Biochemist: The target is thioredoxin from Chloroflexota: MSELLSLNDSTFEKTVLQSAQPALIEFGAVWCAPCKRQEPILVELSKTWSDQCQFFKVDVDESTNLTMQFQVMSVPTMVLIVDGQEVERFTGLQNREKLVEKVEPYLS

The starting minibinder is: NKIEEAKKIAKGLSKREKREMIAILEAEYERLKKEVIAKFLESPDAIKYMVGLLVIIQEAKRLLAQ

The predicted pose of the binder on its target:
């Protein structure tokens, strides 16, 4: 079953920057209740786009360098990376329709 | 905003003062994790505050390492 892969400071370059696929990265925390509501939506999309987009999660308590690097100021925050560059950012809980509208154009 | 102001304050602190600031902020962050998680953390303001503390702590550590 497709699940969100964990991403940390040591794996970011190899898995996101060196990949030809877009990557959607969720920044979250275990103490973040809205993050738990966001995750099922992202898991469903990861299955829908399984060969078109990679999906990752970052725990802000465990990967503080990435959290600072992306200047994440709240959780959940989702960031879309295409060709090594941030092209979209979503702060707070997002419904499926908004994510599809903003992300799908980058998947071709 | 308050996070950017705190970053500027940290930049002007001595190494000893940065270490003290980090210790105080880490203690508050860990206390809030224990107390807030037990009751739930759903307030957007509380979530932003927790992330803000983390950001300030990491910036102070970065400055200390220079």

Structural biologist: All structures and binding changes here are computed, not measured.

Biochemist: Binder Val55, in helix 3, only grazes target Met68, Val72 and Met73. Does V55I strengthen the binder's hold?

Structural biologist: Yes, predicted binding strengthens. Ile55 packs against target Met73, probably because its extra carbon reaches that nonpolar side chain. This becomes the baseline, which each variant builds on and is compared with until a better one replaces it.

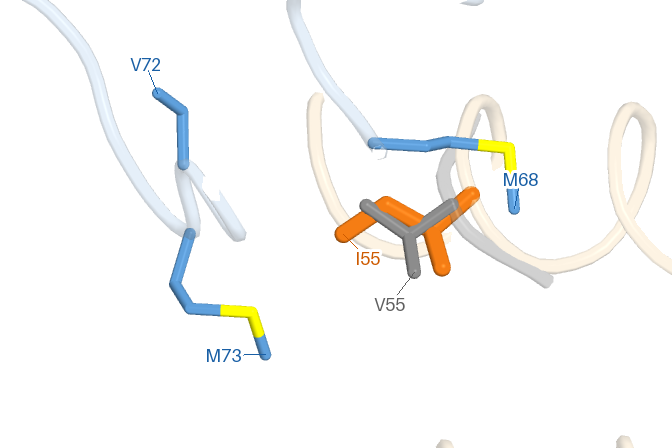
V55I beside target Met68, Val72 and Met73, with the old side chain gray, the new one orange and target residues blue. Only one of the repeated predictions is pictured each time, with dashes for its possible hydrogen bonds; the text goes by what most predictions agree on, which may be fewer bonds.

Biochemist: Binder loop residue Glu42 touches target Ala33 and forms a salt bridge with Arg37, while Met50 in helix 3 rests on target Trp31. Is E42S/M50F worth pursuing?

Structural biologist: No, it is predicted to bind far worse. No reliable pose emerges, so contacts cannot tell us which mutation is responsible.

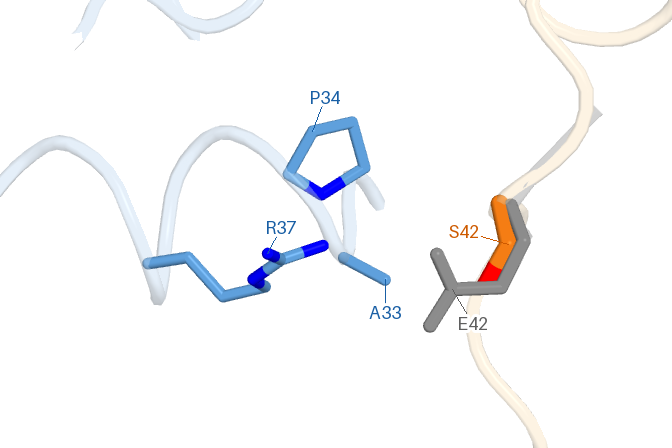
E42S with target Ala33, Pro34 and Arg37.

Biochemist: Binder Lys33, in helix 2, lies against target Trp31, and Gln58, in helix 3, against target Thr64 and Met68. Does K33Y/Q58M enhance affinity over the baseline?

Structural biologist: No, computed affinity is greatly diminished. The binder cannot be placed with confidence, leaving the cause open.

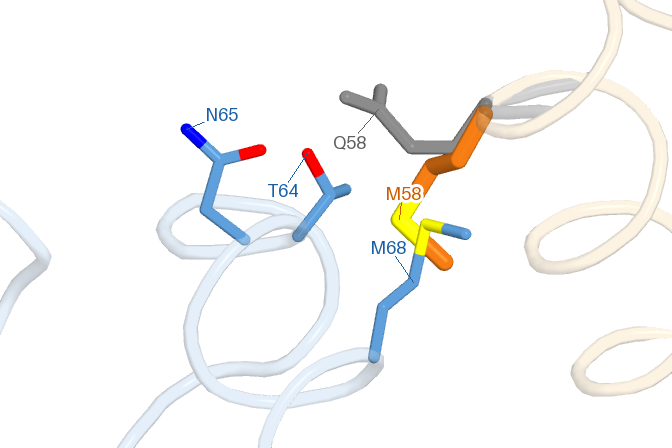
Q58M, overlaid on the baseline pose, with target Thr64, Asn65 and Met68.

Biochemist: Binder Glu42 pairs with target Arg37, and Leu54 in helix 3 touches target Val60 and Thr64. Would E42Y/L54I tighten the grip?

Structural biologist: No, the modelled grip is much weaker. Tyr42 meets target Ala33, Pro34 and Arg37 without a salt bridge, and Ile54 keeps only Val60. Binder Leu41 also loses its packing on target Trp31 and its backbone hydrogen bonds to Trp31 and Ala33. Both sites may contribute.

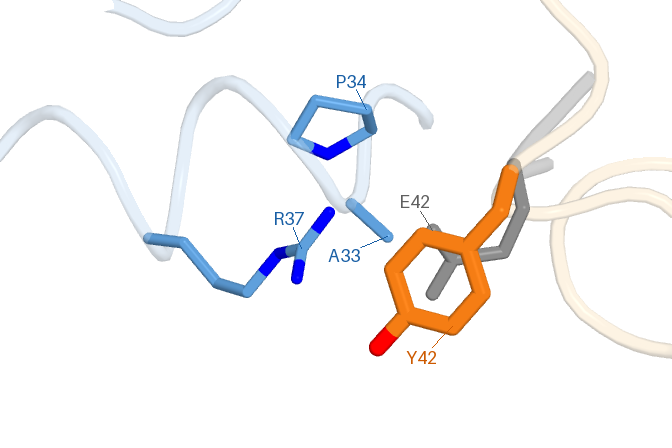
E42Y with target Ala33, Pro34 and Arg37.

Biochemist: Binder Tyr29, in helix 2, hydrogen-bonds to target Trp31 and Asp61, while Ile55 sits on target Met73. Should I prioritize Y29K/I55W?

Structural biologist: No, predicted binding falls sharply. Lys29 forms a salt bridge with target Asp61, and Trp55 contacts target Met68, Gln71 and Met73 and bonds to Val72's backbone. These gains may not repay losing tyrosine's ring and its bond to Trp31.

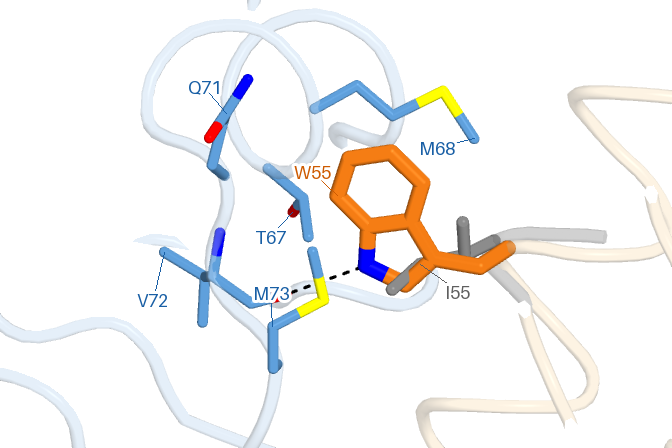
I55W with target Thr67, Met68, Gln71, Val72 and Met73.

Biochemist: Binder Leu54 spans target Val60 and Thr64. Does L54I alone favor or disfavor binding?

Structural biologist: It disfavors predicted binding. Ile54 loses target Thr64, suggesting that branching nearer the backbone fits less well. The drop is smaller than with E42Y/L54I, so Tyr42 probably adds a cost there.

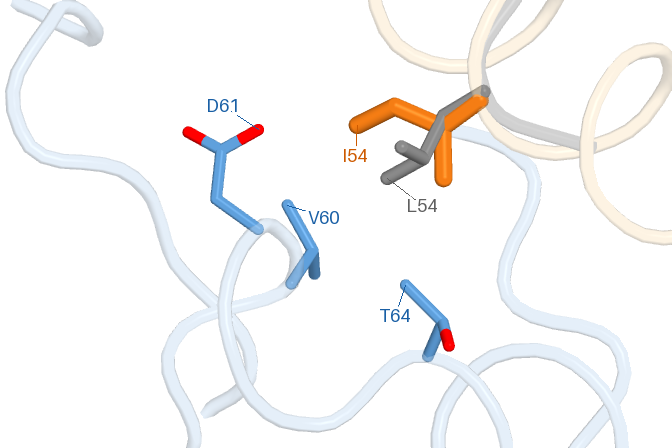
L54I with target Val60, Asp61 and Thr64.

Biochemist: Binder Leu54 and Gln58 share target Thr64 and touch Val60 and Met68, respectively. Does L54Y/Q58E strengthen the hold?

Structural biologist: No, computed binding gets much weaker. Tyr54 hydrogen-bonds to target Thr64 and Val60's backbone, but Glu58 loses Met68, and binder Tyr29 loses its bond to target Trp31. The larger ring may displace its neighbors, or the new charge may be unwelcome.

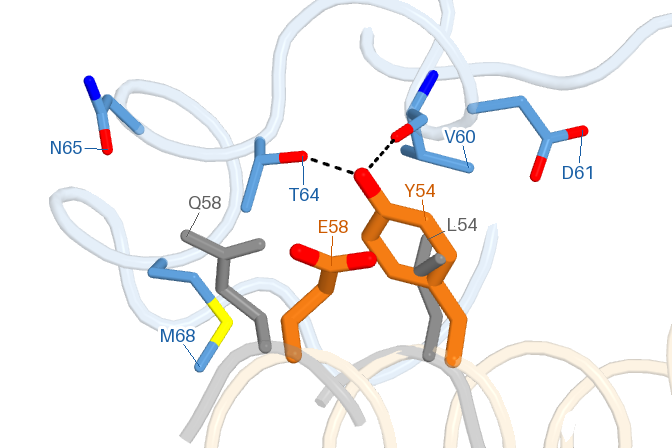
L54Y/Q58E with target Val60, Asp61, Thr64, Asn65 and Met68.

Biochemist: Binder Val36, in helix 2, contacts target Trp31, while Glu42 engages target Ala33 and Arg37. Is V36Y/E42L worth pursuing?

Structural biologist: No, it is expected to bind worse. Both new side chains only brush the target, the salt bridge disappears, and binder Leu41 loses its packing and backbone bonds. A looser fit around target Trp31 may explain it.

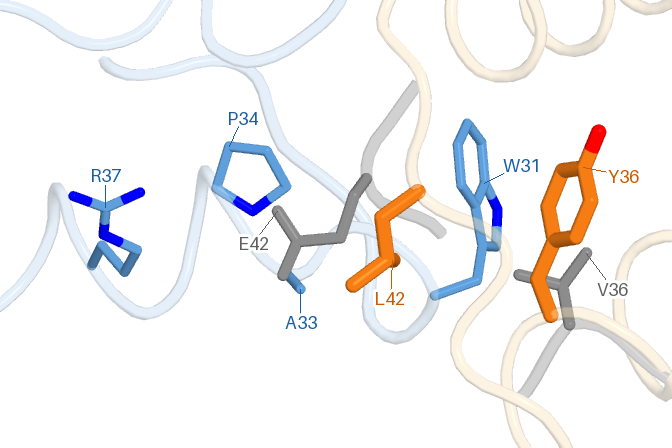
V36Y/E42L with target Trp31, Ala33, Pro34 and Arg37.

Biochemist: With binder Glu42 paired to target Arg37 and Met50 on target Trp31, does E42K/M50L enhance affinity?

Structural biologist: No, predicted affinity is diminished. Leu50 still reaches Trp31, but Lys42 puts a positive charge near Arg37, plausibly repelling it. Binder Leu41 again loses its contacts.

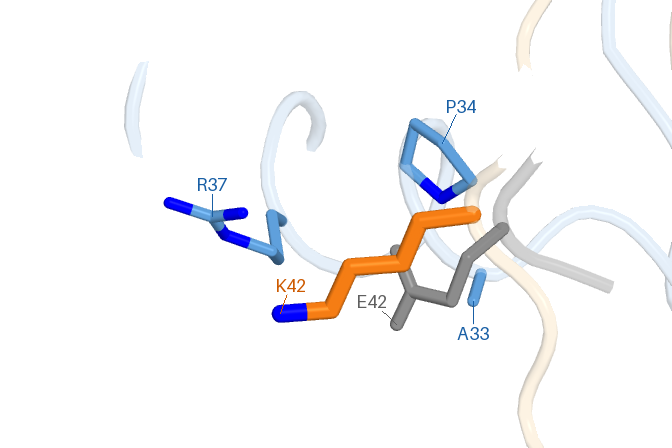
E42K with target Ala33, Pro34 and Arg37.

Biochemist: Binder Lys33 and Met50 both lean on target Trp31. Would K33W/M50L strengthen the grip?

Structural biologist: No, the modelled grip weakens greatly, and there is no trustworthy pose. As with K33Y/Q58M, a ring at binder position 33 may crowd Trp31, though neither variant isolates that.

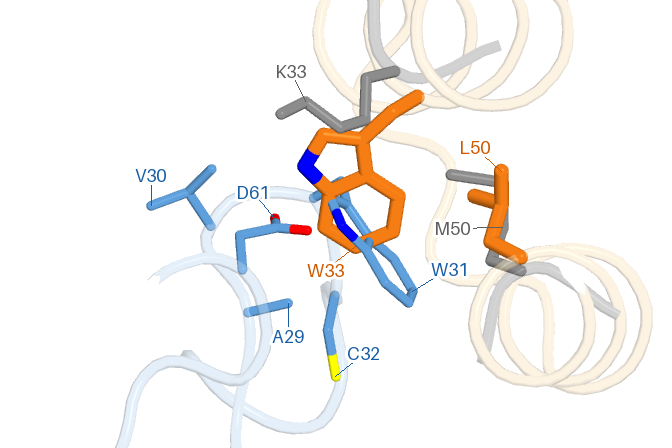
K33W/M50L, overlaid on the baseline pose, with target Ala29, Val30, Trp31, Cys32 and Asp61.

Biochemist: Binder loop residue Leu41 makes backbone hydrogen bonds to target Trp31 and Ala33 and, like binder Met50, packs against Trp31. Should I prioritize L41E/M50L?

Structural biologist: No, predicted binding falls. Leu50 keeps its contact, but Glu41 finds no stable partner. A carboxylate is probably a poor substitute for leucine beside that aromatic ring.

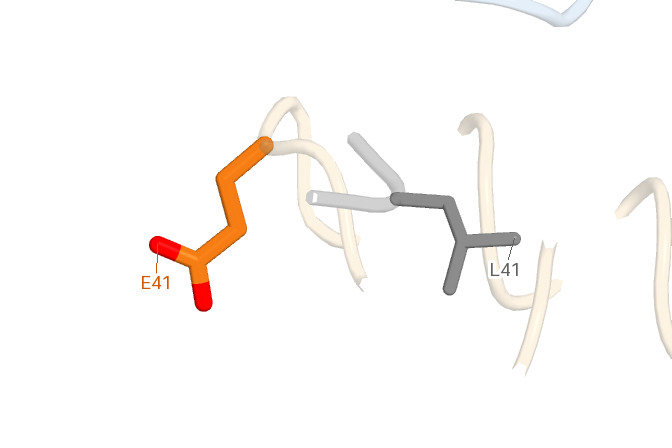
L41E, with the baseline binder overlaid on the new pose and no target residue close enough to draw.

Biochemist: In binder helix 3, Lys48 touches target Ser74, and Arg62 has no consistent contact. Does K48M/R62N favor or disfavor binding?

Structural biologist: It favors predicted binding and becomes the baseline. Met48 only skims target Met73 and Ser74, but Asn62 hydrogen-bonds to target Asn65, which binder Gln58 now touches too. That short polar contact may explain the gain, despite binder Leu41 losing both backbone bonds, but neither mutation can take sole credit.

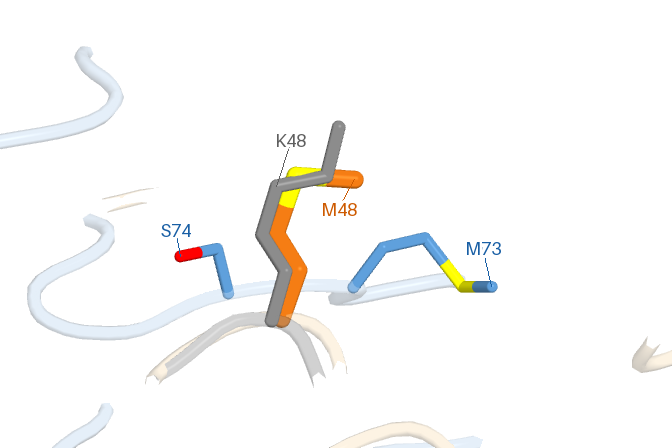
K48M with target Met73 and Ser74.

Biochemist: Binder Val36 now lacks a steady contact, while Glu42 touches target Pro34 and pairs with Arg37. Does V36A/E42N strengthen the hold?

Structural biologist: Yes, computed binding strengthens, so both carry forward. Asn42 keeps Pro34 without the salt bridge, binder Leu41 regains its backbone bond to target Ala33, and binder Val51 reaches target Trp31. Together, the smaller side chains may let the binder settle more snugly.

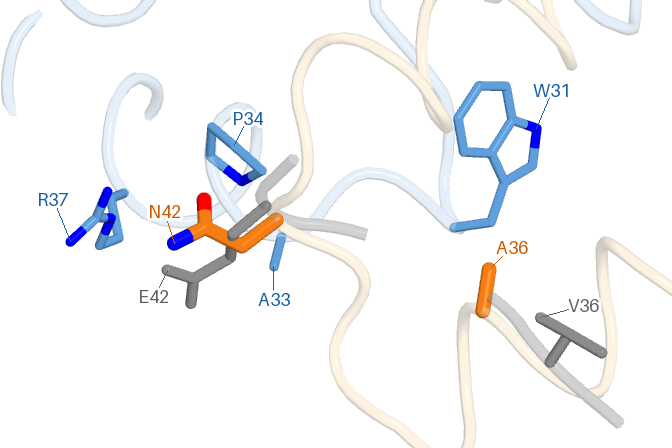
V36A/E42N with target Trp31, Ala33, Pro34 and Arg37.

Biochemist: Binder Tyr29 bridges target Trp31 and Asp61, and Ile55 now covers target Met68 and Met73. Is Y29H/I55V worth pursuing?

Structural biologist: No, it is predicted to bind far worse. His29 bonds only to Asp61, and Val55 keeps only Met68. Binder Lys33, Ile37 and Val51 all leave target Trp31, which probably outweighs new contacts with target Val30 and Asp61.

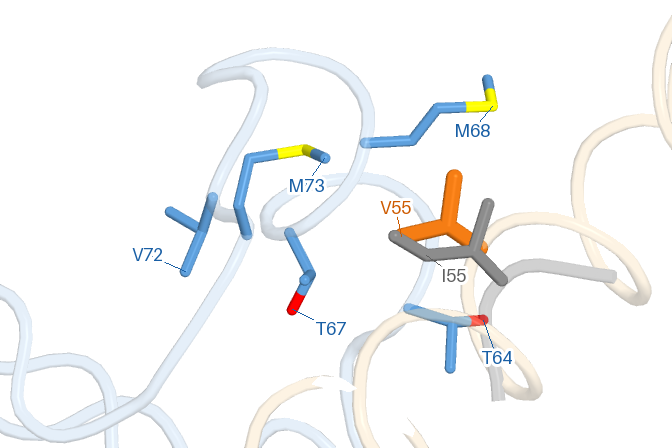
I55V with target Thr64, Thr67, Met68, Val72 and Met73.

Biochemist: Binder Ile3, in helix 1, rests on target Met73, and Ala36 grazes target Trp31. Does I3Y/A36V enhance affinity?

Structural biologist: No, modelled affinity is diminished. Tyr3 packs more broadly and bonds to the backbone of target Thr67 and Val72, while Val36 meets Trp31. Yet binder Leu41 and Val51 lose Trp31, and Leu41 its bond to target Ala33, so the gains may come at the expense of seating elsewhere.

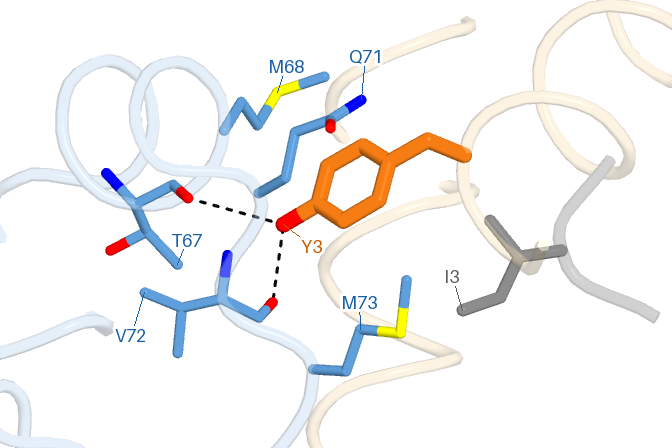
I3Y, with the baseline binder overlaid on the new pose, beside target Thr67, Met68, Gln71, Val72 and Met73.

Biochemist: Binder Tyr29 bonds to target Trp31 and Asp61, and Leu54 now lies on target Val60 and Asp61. Should I prioritize Y29K/L54T?

Structural biologist: No, expected binding falls steeply. Lys29 forms a salt bridge and Thr54 a hydrogen bond with Asp61, but they abandon Trp31 and Val60, and binder Asn62 loses target Asn65. Polar contacts to Asp61 apparently cannot replace the original fit.

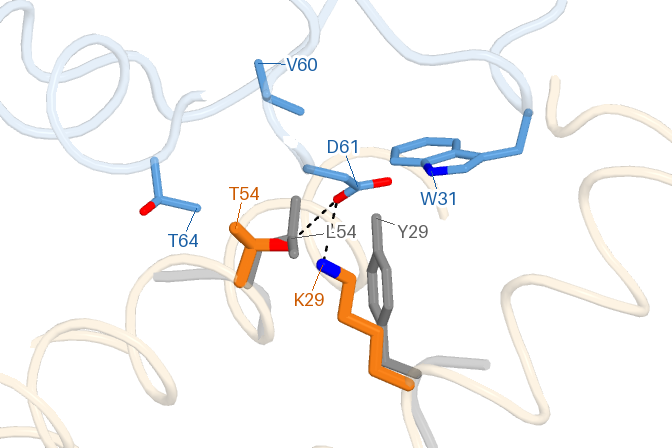
Y29K/L54T with target Trp31, Val60, Asp61 and Thr64.

Biochemist: Binder Leu41 holds target Trp31 and Ala33, while Asn42 touches target Pro34. Does L41H/N42D favor or disfavor binding?

Structural biologist: It disfavors predicted binding. Asp42 restores a salt bridge to target Arg37, but His41 makes no lasting contact, and binder Val51 loses Trp31. Nonpolar packing seems to matter more here than the charge pair.

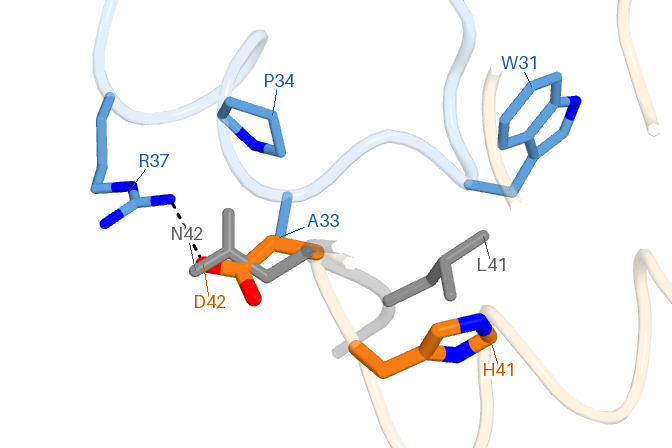
L41H/N42D with target Trp31, Ala33, Pro34 and Arg37.

Biochemist: Binder Leu41 sits against target Trp31 and bonds to Ala33, and Asn62 bonds to target Asn65. Does L41G/N62R strengthen the hold?

Structural biologist: No, computed binding gets far weaker. Glycine may loosen the loop, and arginine may forfeit the Asn65 bond, but without a dependable pose that is conjecture.

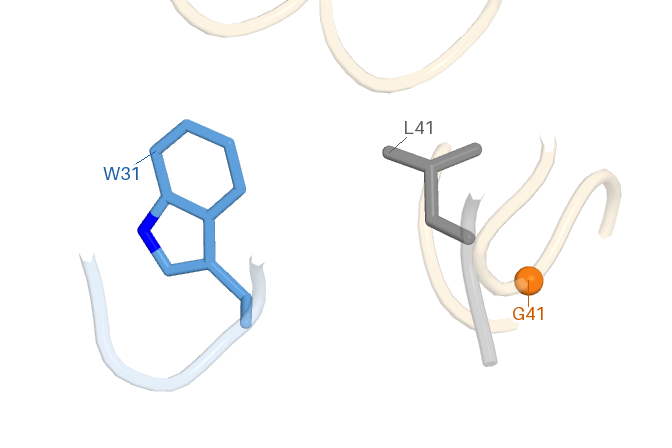
L41G with target Trp31.

Biochemist: Binder Met48 skims target Met73 and Ser74, while Met50 lies on target Trp31. Is M48I/M50E worth pursuing?

Structural biologist: No, it is predicted to bind much worse. The binder shifts, with Ile48 against target Ser74, Thr91 and Gly92, and binder Glu50, Tyr29 and Leu41 all losing their links to Trp31. A charge in that nonpolar cluster is a plausible cause, though Ile48 may contribute.

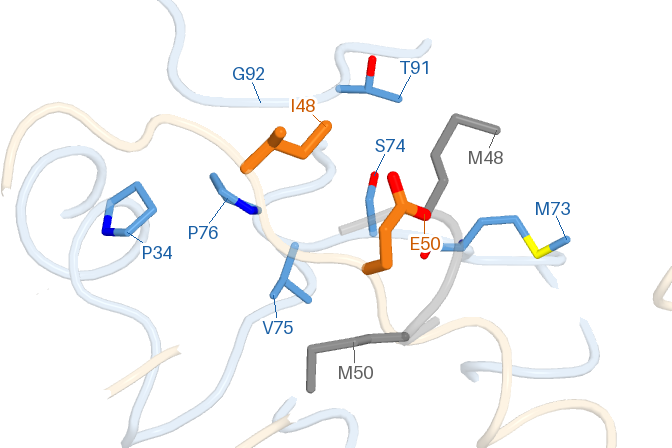
M48I/M50E, with the baseline binder overlaid on the new pose, beside target Pro34, Met73, Ser74, Val75, Pro76, Thr91 and Gly92.

Biochemist: Which variant ranks highest overall?

Structural biologist: The one carrying V36A/E42N/K48M/V55I/R62N, predicted to bind far better than the start, with a confidently modelled interface: NKIEEAKKIAKGLSKREKREMIAILEAEYERLKKEAIAKFLNSPDAIMYMVGLLIIIQEAKNLLAQ

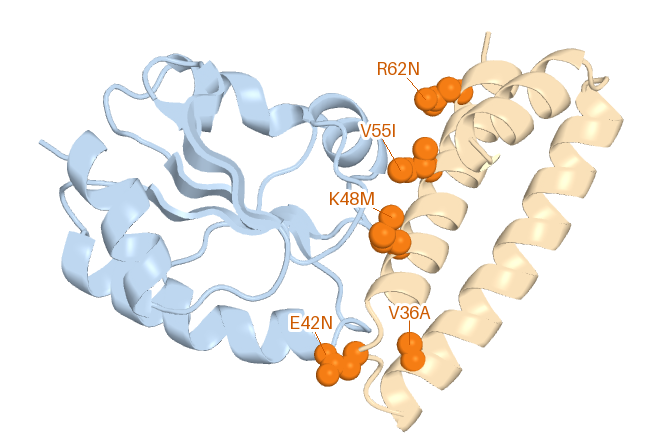
The final complex, with the target pale blue, the binder pale orange and side chains that differ from the start as orange spheres.

Biochemist: What does this target want from a binder?

Structural biologist: The predictions favor enclosing target Trp31 with nonpolar groups: binder Ile37, Leu41, Ile47, Met50, Val51 and the stalk of Lys33. Binder Tyr29 adds hydrogen bonds to target Trp31 and Asp61. Along helix 3, they favor leucine at 54 against target Val60, isoleucine at 55 against target Met68 and Met73, and neutral amides at 58 and 62 near target Asn65. Small Ala36 and neutral Asn42 do well together in the binder, so a salt bridge to target Arg37 appears dispensable.

They disfavor isoleucine at binder position 54, and variants that replace Tyr29 or Leu41, put rings at 33, put bulk or positive charge at 42, or put an acid at 50. Most of those warnings rest on paired mutations, so individual blame is uncertain. Above all, they argue against adding contacts elsewhere at the cost of the fit around target Trp31.